# Reading a nanobody interface on UPF0125 protein bn96_0230

A surface that mixes oily and charged groups poses a chemical dilemma: a binder must cover the hydrocarbon without stripping water from charges it cannot pair. This site on the bacterial UPF0125 protein bn96_0230 is such a surface, built from strands and loops, and the binder is a nanobody. Every structure and binding effect described here is computed, not measured.

Target sequence: MKVGVVFANRTRHAWLTVDVPEGSTVQQVVETSGIMKQFPEINLEQHKTGIFGKAVKLDAVVEEGDRVEIYRALTADPKKVPRKAAAGKDAAAPAKDTAPKA

Starting nanobody: QVQLVETGGGSVQAGDSLTLSCAASERSDDTVRLGWYRQVPGKEREPVAALLVLGGITNYADSVEGRFTISRDNAKNTMYLRMSSLKPEDTAVYYCAALVINYYDEAYQYWGQGTQVTVSS

This is the structural model for those sequences.
């Protein structure tokens, strides 16, 4: 199935199309696409990912025609670093939706 | 705790242009994507446009590609959706959204209250 991948830094960007097996995850799409060779600074521990129109994580399964987005790296802020608080619920949790009522 | 407020909705005729604004209550260092969504009553909210904060790259739904433009004014902490060549099928409530991913890898999408756009033939 065909899936898109996009990344930009301050000076350049790439939009790639990759054929991946059905059941592929966001992580597998990024690794297979070759975008990490074009942008060696990409580190999936630091650069979070999503799908256009969705708020999903690395282990999300992609669908035909999805567009995977690679976001900016997280900036460690020493003023905001708590000591191991709230460590038990973060493994690939789906994004929370705060939408107003319809 | 980002609060978003849309303005600029209204009623227009097919072929007209309209620009929506989305003001954010505060700047957030954890924001990774800004976007516009729309919803027709009885249907699911659908993506319209996205702007990736780093690099400013834009992405659009196929139905609006070439007609709509998302942009940002960082000094005013405001995002825009310029809609050209409007069609009756663009009639919807438009929501701005900000995707935040924090240090703990928790993802939150914050939404505005919505602004109505109505396009008559």
């Amino acid at each position: 199935m065909k899936v898109g991948v996009v990344f930009a830094n301050r000076t350049r960007h790439a939009w790639l199309t990759v054929d991946v097996p059905e059941g592929s995850t966001v992580q597998q799409v990024v690794e297979t696409s070759g975008i990490m060779k074009q942008f060696p600074e990409i580190n999936l521990e630091q650069h979070k990912t999503g799908i256009f129109g969705k708020a999903v994580k690395l282990d999300a399964v992609v669908e035909e025609g999805d567009r995977v987005e690679i976001y900016r790296a997280l900036t460690a802020d020493p003023k905001k670093v708590p000591r191991k608080a709230a460590a038990g619920k973060d493994a690939a949790a789906p994004a929370k939706d705060t939408a107003p009522k319809a | 705790q980002v609060q978003l407020v849309e303005t600029g909705g209204g009623s227009v005729q097919a072929g007209d242009s309209l620009t929506l604004s989305c003001a954010a209550s505060e700047r957030s260092d954890d924001t990774v994507r800004l976007g516009w969504y729309r919803q027709v009553p009885g249907k699911e909210r659908e993506p319209v446009a996205a702007l990736l904060v780093l690099g400013g790259i834009t992405n659009y739904a196929d139905s609006v590609e070439g007609r709509f433009t998302i942009s940002r004014d960082n000094a005013k902490n405001t995002m825009y959706l310029r809609m050209s060549s409007l069609k009756p099928e663009d009639t919807a409530v438009y929501y701005c959204a900000a995707l935040v991913i924090n240090y703990y890898d928790e993802a939150y999408q914050y939404w505005g209250q919505g602004t109505q756009v109505t396009v008559s033939s």

Numbering is sequential along each chain and follows no antibody scheme. Mutations are always in the nanobody, and each variant is compared with the working design, the best one so far.

## 1. A107L

When A107L is introduced, predicted binding improves. The CDR3 alanine only grazes target A95 and K96, whereas leucine rests against target K48 and Y71. Its extra carbons plausibly help by covering the lysine's hydrocarbon stem and the aromatic ring. A107L enters the working design.

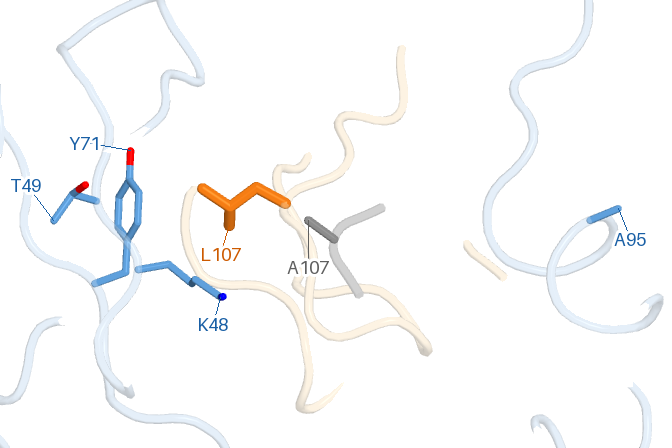
A107L near target K48 and Y71, with the old side chain gray, the new one orange and target residues blue. Dashes in these pictures mark polar contacts in a single prediction; only those that persist from model to model count as bonds in the text.

## 2. Y103E + D105W + L107W

The Y103E + D105W + L107W variant is predicted to lose much of its binding strength, and no reliable complex emerges. In CDR3, Y103 contributes little contact, but D105 forms salt bridges with target K48 and K84, and L107 lies against K48 too. Two tryptophans may crowd this spot while removing a complementary charge. The working design stays.

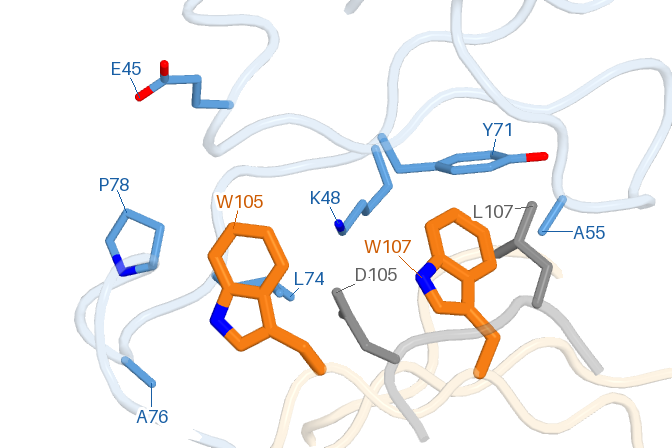
D105W and L107W near target K48, Y71 and L74.

## 3. L54E + N102Y + D105H

If L54E + N102Y + D105H is made, the nanobody is expected to bind about equally well. In a shifted pose, CDR2's E54 keeps leucine's contacts with target N9 and R72 and adds a hydrogen bond to the R10 backbone. Y102 newly reaches target P82 and D90, while H105 gives up aspartate's salt bridges. Gains and losses may cancel, and nothing is carried forward.

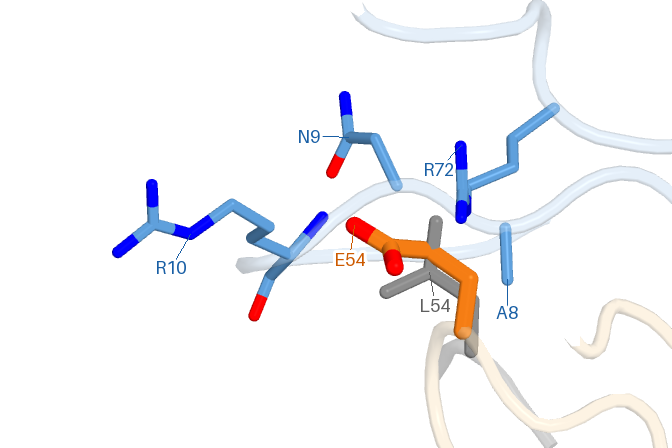
L54E beside target N9, R10 and R72.

## 4. V32Y + I57L + Y103L

With V32Y + I57L + Y103L, predicted binding weakens sharply, leaving no credible pose. CDR1's V32 normally sits against target Y71 and R72, and CDR2's I57 against target A8, H13 and W15. Tyrosine's bulk or leucine's different branching could spoil those fits, but the effects cannot be separated. The variant is dropped.

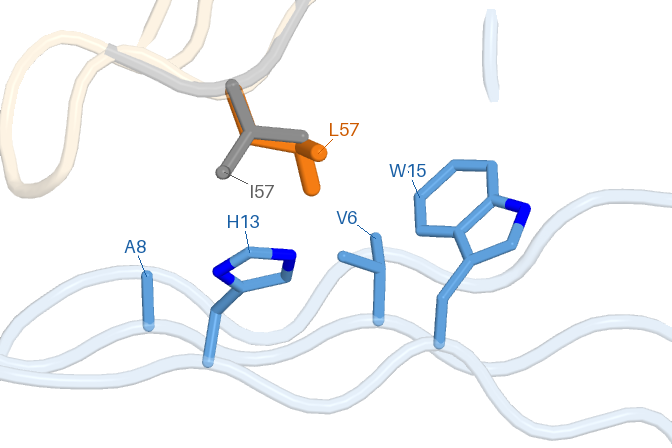
I57L, overlaid on the earlier pose, near target A8, H13 and W15.

## 5. D30G + R33I + Y103E

The modelled interaction of D30G + R33I + Y103E is far weaker, with no dependable pose. In CDR1, D30 pairs with target K80, while R33 pairs with target E69 and hydrogen-bonds to Y71 and the backbone of I51 and K54. Glycine and isoleucine side chains can do none of this, a likely cost. The working design is unchanged.

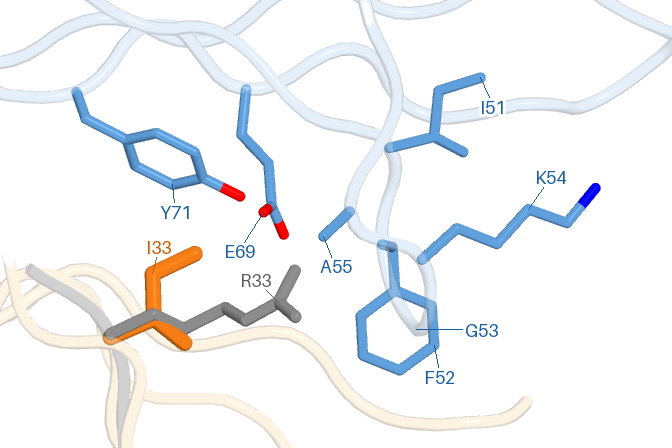
R33I, overlaid on the earlier pose, near target I51, K54, E69 and Y71.

## 6. L52W

If L52W is made, the nanobody is predicted to bind far worse, and its placement becomes uncertain. This CDR2 leucine nestles among target V6, E69 and Y71. Tryptophan is also hydrophobic, so the large, rigid ring is the probable difficulty. Leucine stays.

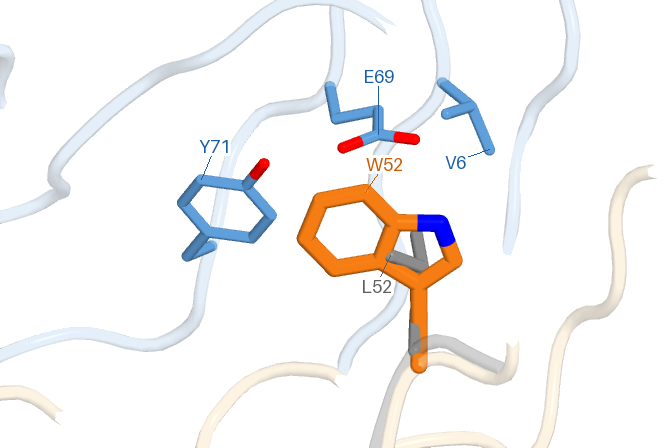
L52W, overlaid on the earlier pose, among target V6, E69 and Y71.

## 7. R33N + Y104I + L107A

When R33N + Y104I + L107A is introduced, computed binding improves. N33 replaces arginine's salt bridge to target E69 with a hydrogen bond and lies against target G53 and Y71. I104 loses tyrosine's contact with target P94, and the restored A107 only brushes target K48.

The pose shifts: nanobody Y37 gains a hydrogen bond to the target F52 backbone, and T58 gains one to target R67, although D29 loses its bond to target R72. A shorter polar residue at 33 may permit this reseating, but no mutation is isolated. All three are carried forward.

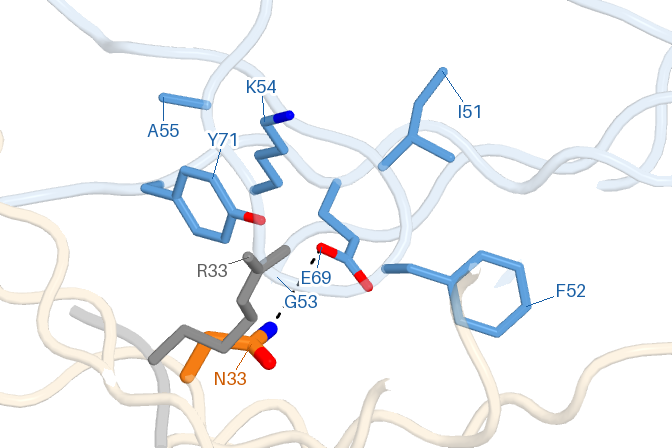
R33N beside target G53, E69 and Y71.

## 8. D30G + N33L + N59S

The D30G + N33L + N59S variant loses heavily in predicted strength and has no trustworthy pose. D30 currently hydrogen-bonds to target T75, and CDR2's N59 lies against target F52 and R67. Leucine is about asparagine's size but cannot hydrogen-bond to target E69, so position 33 may leave that charge poorly satisfied. None is retained.

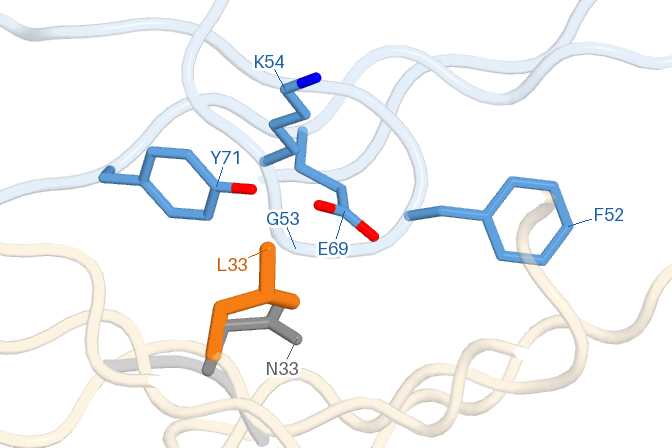
N33L, overlaid on the earlier pose, near target G53, E69 and Y71.

## 9. D29E + A50S + Y103Q

If D29E + A50S + Y103Q is made, the nanobody is expected to bind better. Position 29 remains peripheral, and Q103 trades tyrosine's contact with target P78 for a glancing one with L74. In CDR2, S50 keeps alanine's contact with target F52 and adds a hydrogen bond to E69. Gaining a polar partner with so little added bulk is an attractive explanation, though unproven. This becomes the working design.

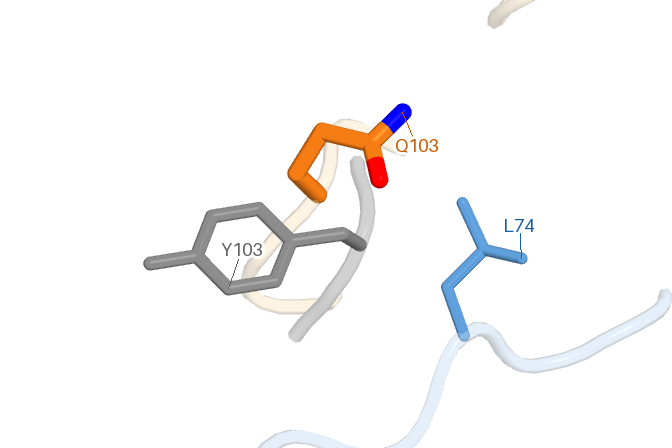
Y103Q near target L74, with the old binder overlaid on the new pose.

## 10. S50Y + T58N + Y110Q

With S50Y + T58N + Y110Q, predicted binding falls steeply. Y50 still touches target F52 and hydrogen-bonds to E69, but the pose shifts. N58 loses threonine's backbone hydrogen bond to target R67, and nanobody D105 leaves target A73 and L74. Position 110 has no lasting contact either way. Tyrosine's bulk may displace the nanobody, at a cost that new CDR1 hydrogen bonds do not repay. The working design stands.

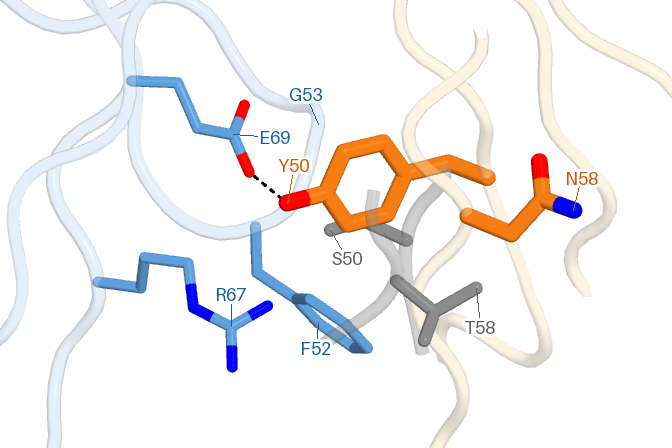
S50Y and T58N near target F52, R67 and E69.

## 11. D30S + L54A + Q109E

The computed interaction of D30S + L54A + Q109E is much weaker. S30 loses the salt bridge that aspartate now makes with target R72. A54 keeps target A8 but no longer reaches N9 or R72, and CDR3's E109 loses glutamine's hydrogen bond to the target G53 backbone. The pose shifts, and nanobody I101 also releases R72, suggesting that the hold around this arginine matters. The variant is set aside.

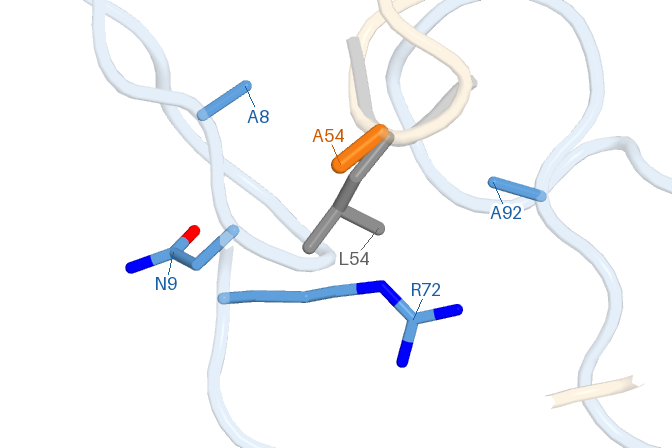
L54A near target A8, N9 and R72, with the old binder overlaid on the new pose.

## 12. S50Y + L54Y + L99F

If S50Y + L54Y + L99F is made, the nanobody is predicted to bind far worse, without a convincing pose. Each mutation puts a ring where a smaller residue already touches the target: S50 at F52 and E69, L54 at A8, N9 and R72, and CDR3's L99 at A55 and Y71. Crowding is plausible. None is kept.

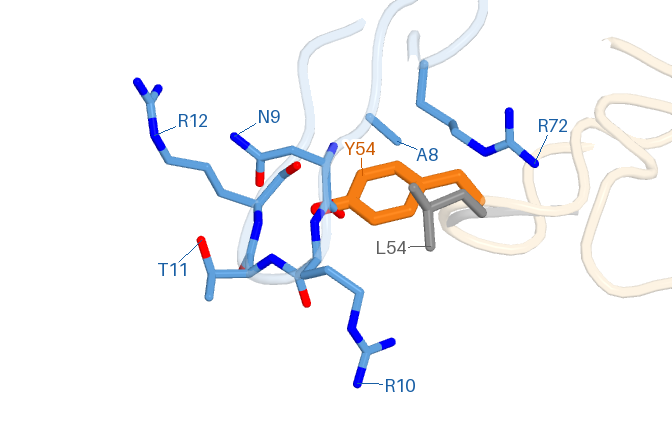
L54Y, overlaid on the earlier pose, near target A8, N9 and R72.

## 13. S50Q + L52V + L54I

When S50Q + L52V + L54I is introduced, expected binding drops greatly and no reliable pose remains. Glutamine lengthens the residue facing target E69. Valine and isoleucine branch closer to the backbone than leucine, which may disturb CDR2's fit against target V6, Y71 and R72 even though both are hydrophobic. The working design is retained.

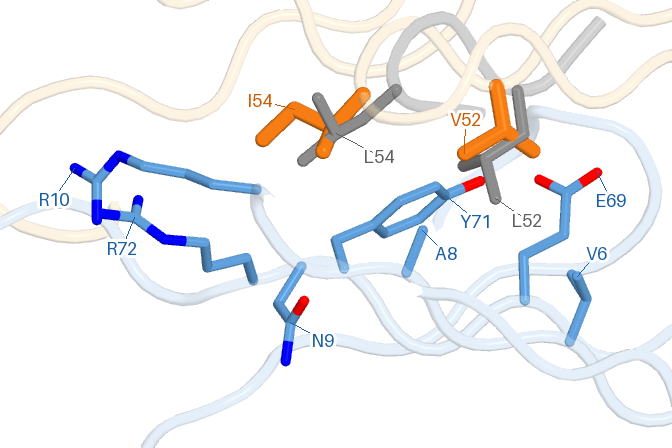
L54I and L52V near target V6, A8, Y71 and R72.

## 14. E29D + L52F + I57V

The E29D + L52F + I57V variant loses substantially in predicted strength. F52 in the nanobody reaches beyond leucine's partners, target V6 and Y71, to F7, A8, E69 and I70. V57 swaps target H13 for W15, and position 29 stays marginal. However, the pose shifts, and nanobody D30 and I101 both lose their bonds to target R72. As with tryptophan, a ring at 52 may be too bulky. The variant is discarded.

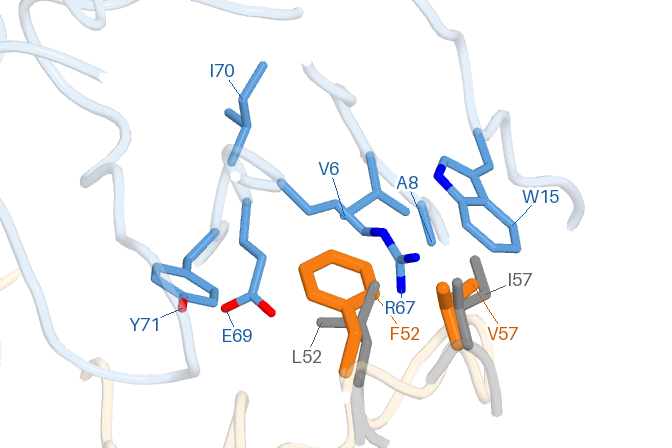
L52F and I57V near target V6, W15, E69 and Y71.

## 15. E29A + L99V + I101V

If E29A + L99V + I101V is made, the modelled nanobody binds far worse. A29 gives up only a faint contact, but V99 loses target A55. V101 merely skims target Y71 and R72, losing isoleucine's contact with K48 and backbone hydrogen bond to R72. Nanobody D30's salt bridge also disappears. The valines probably leave this part of the interface underfilled, and nothing is adopted.

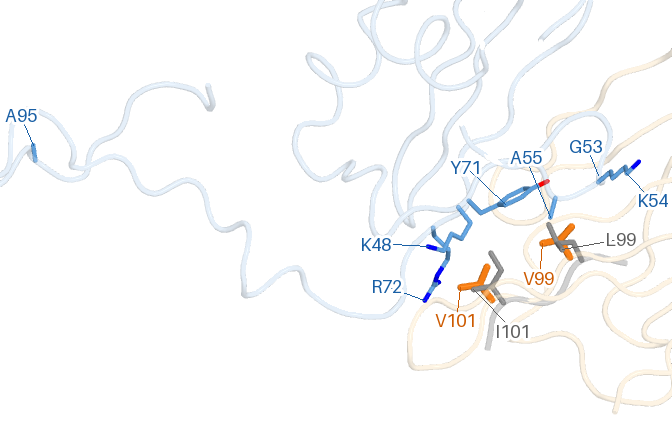
L99V and I101V near target K48, A55, Y71 and R72.

## 16. D30Y + V32F + Y110N

With D30Y + V32F + Y110N, predicted binding is greatly weakened and the pose is unresolved. Y110 has no stable target contact to lose. Tyrosine at 30 removes the charge paired with target R72, while phenylalanine at 32 may overfill valine's place against target Y71 and R72. The working design stays.

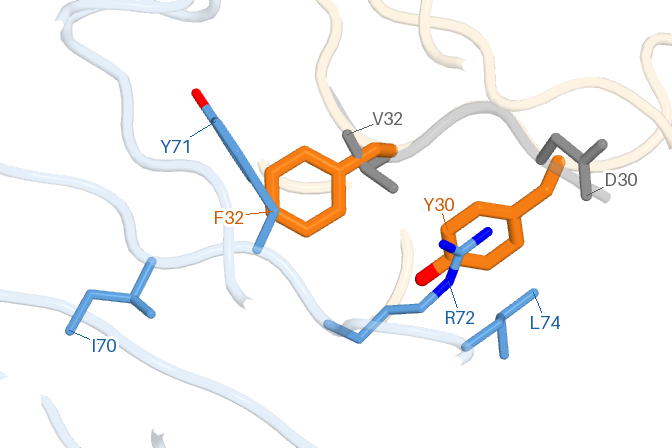
V32F and D30Y, overlaid on the earlier pose, near target Y71 and R72.

## 17. N33R

The N33R variant's predicted interaction is far weaker, with no credible pose. Asparagine fits against target G53 and Y71 while hydrogen-bonding to E69. Arginine occupied this position in the starting design, so its effect seems to depend on context: with S50 also engaging E69, the reseated interface may lack room for it. Asparagine stays.

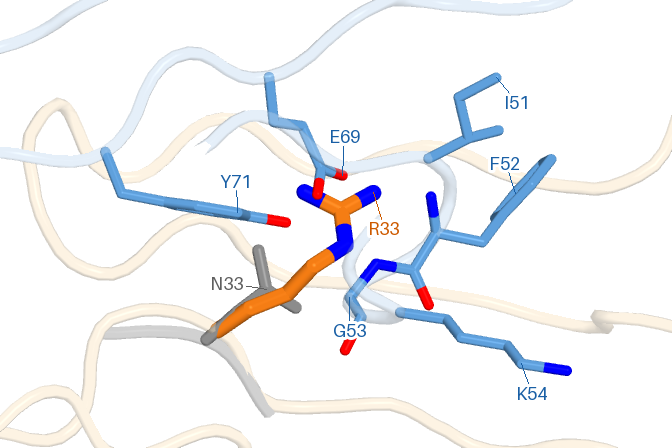
N33R, overlaid on the earlier pose, near target G53, E69 and Y71.

## What this target wants from a binder

The best design is variant 9, which differs from the start by D29E + R33N + A50S + Y103Q + Y104I. It is predicted to bind far better than the starting nanobody, with moderate confidence in the modelled interface.

Final sequence: QVQLVETGGGSVQAGDSLTLSCAASERSEDTVNLGWYRQVPGKEREPVASLLVLGGITNYADSVEGRFTISRDNAKNTMYLRMSSLKPEDTAVYYCAALVINQIDEAYQYWGQGTQVTVSS

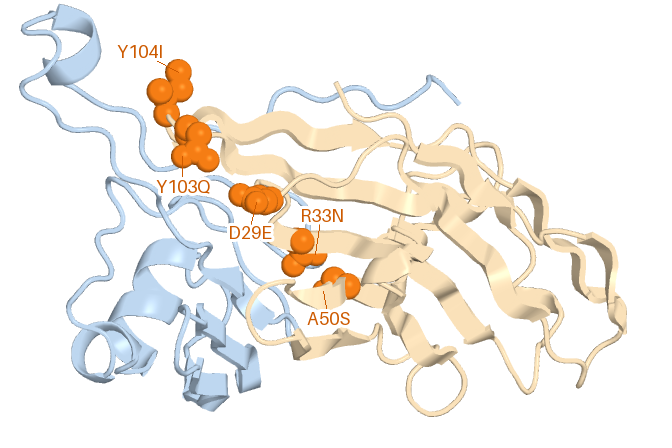
The final complex, with the target pale blue, the binder pale orange and side chains that differ from the start as orange spheres.

The predictions favor moderately sized aliphatic side chains around target Y71, supplied by nanobody V32, L52, L99 and I101. Nanobody L54 and I57 extend that cover toward target V6, A8 and H13. Beside target E69, they favor compact hydrogen-bond donors, N33 and S50.

Polar contacts secure the edges. Target R72 pairs with an acidic residue at nanobody 30 and with the backbone of I101. Nanobody Y37, D105 and Q109 hydrogen-bond to the backbone of target loops, and the T58 backbone meets target R67.

The predictions disfavor aromatic rings at nanobody 32, 50 and 52, shortened side chains at 54, 99 and 101, and a return to arginine at 33 in the final setting. Only L52W and N33R among these were tested alone, so the rest are inferences from combined mutations. Overall, the modelled site rewards side chains that fit closely while leaving the surrounding hydrogen bonds intact.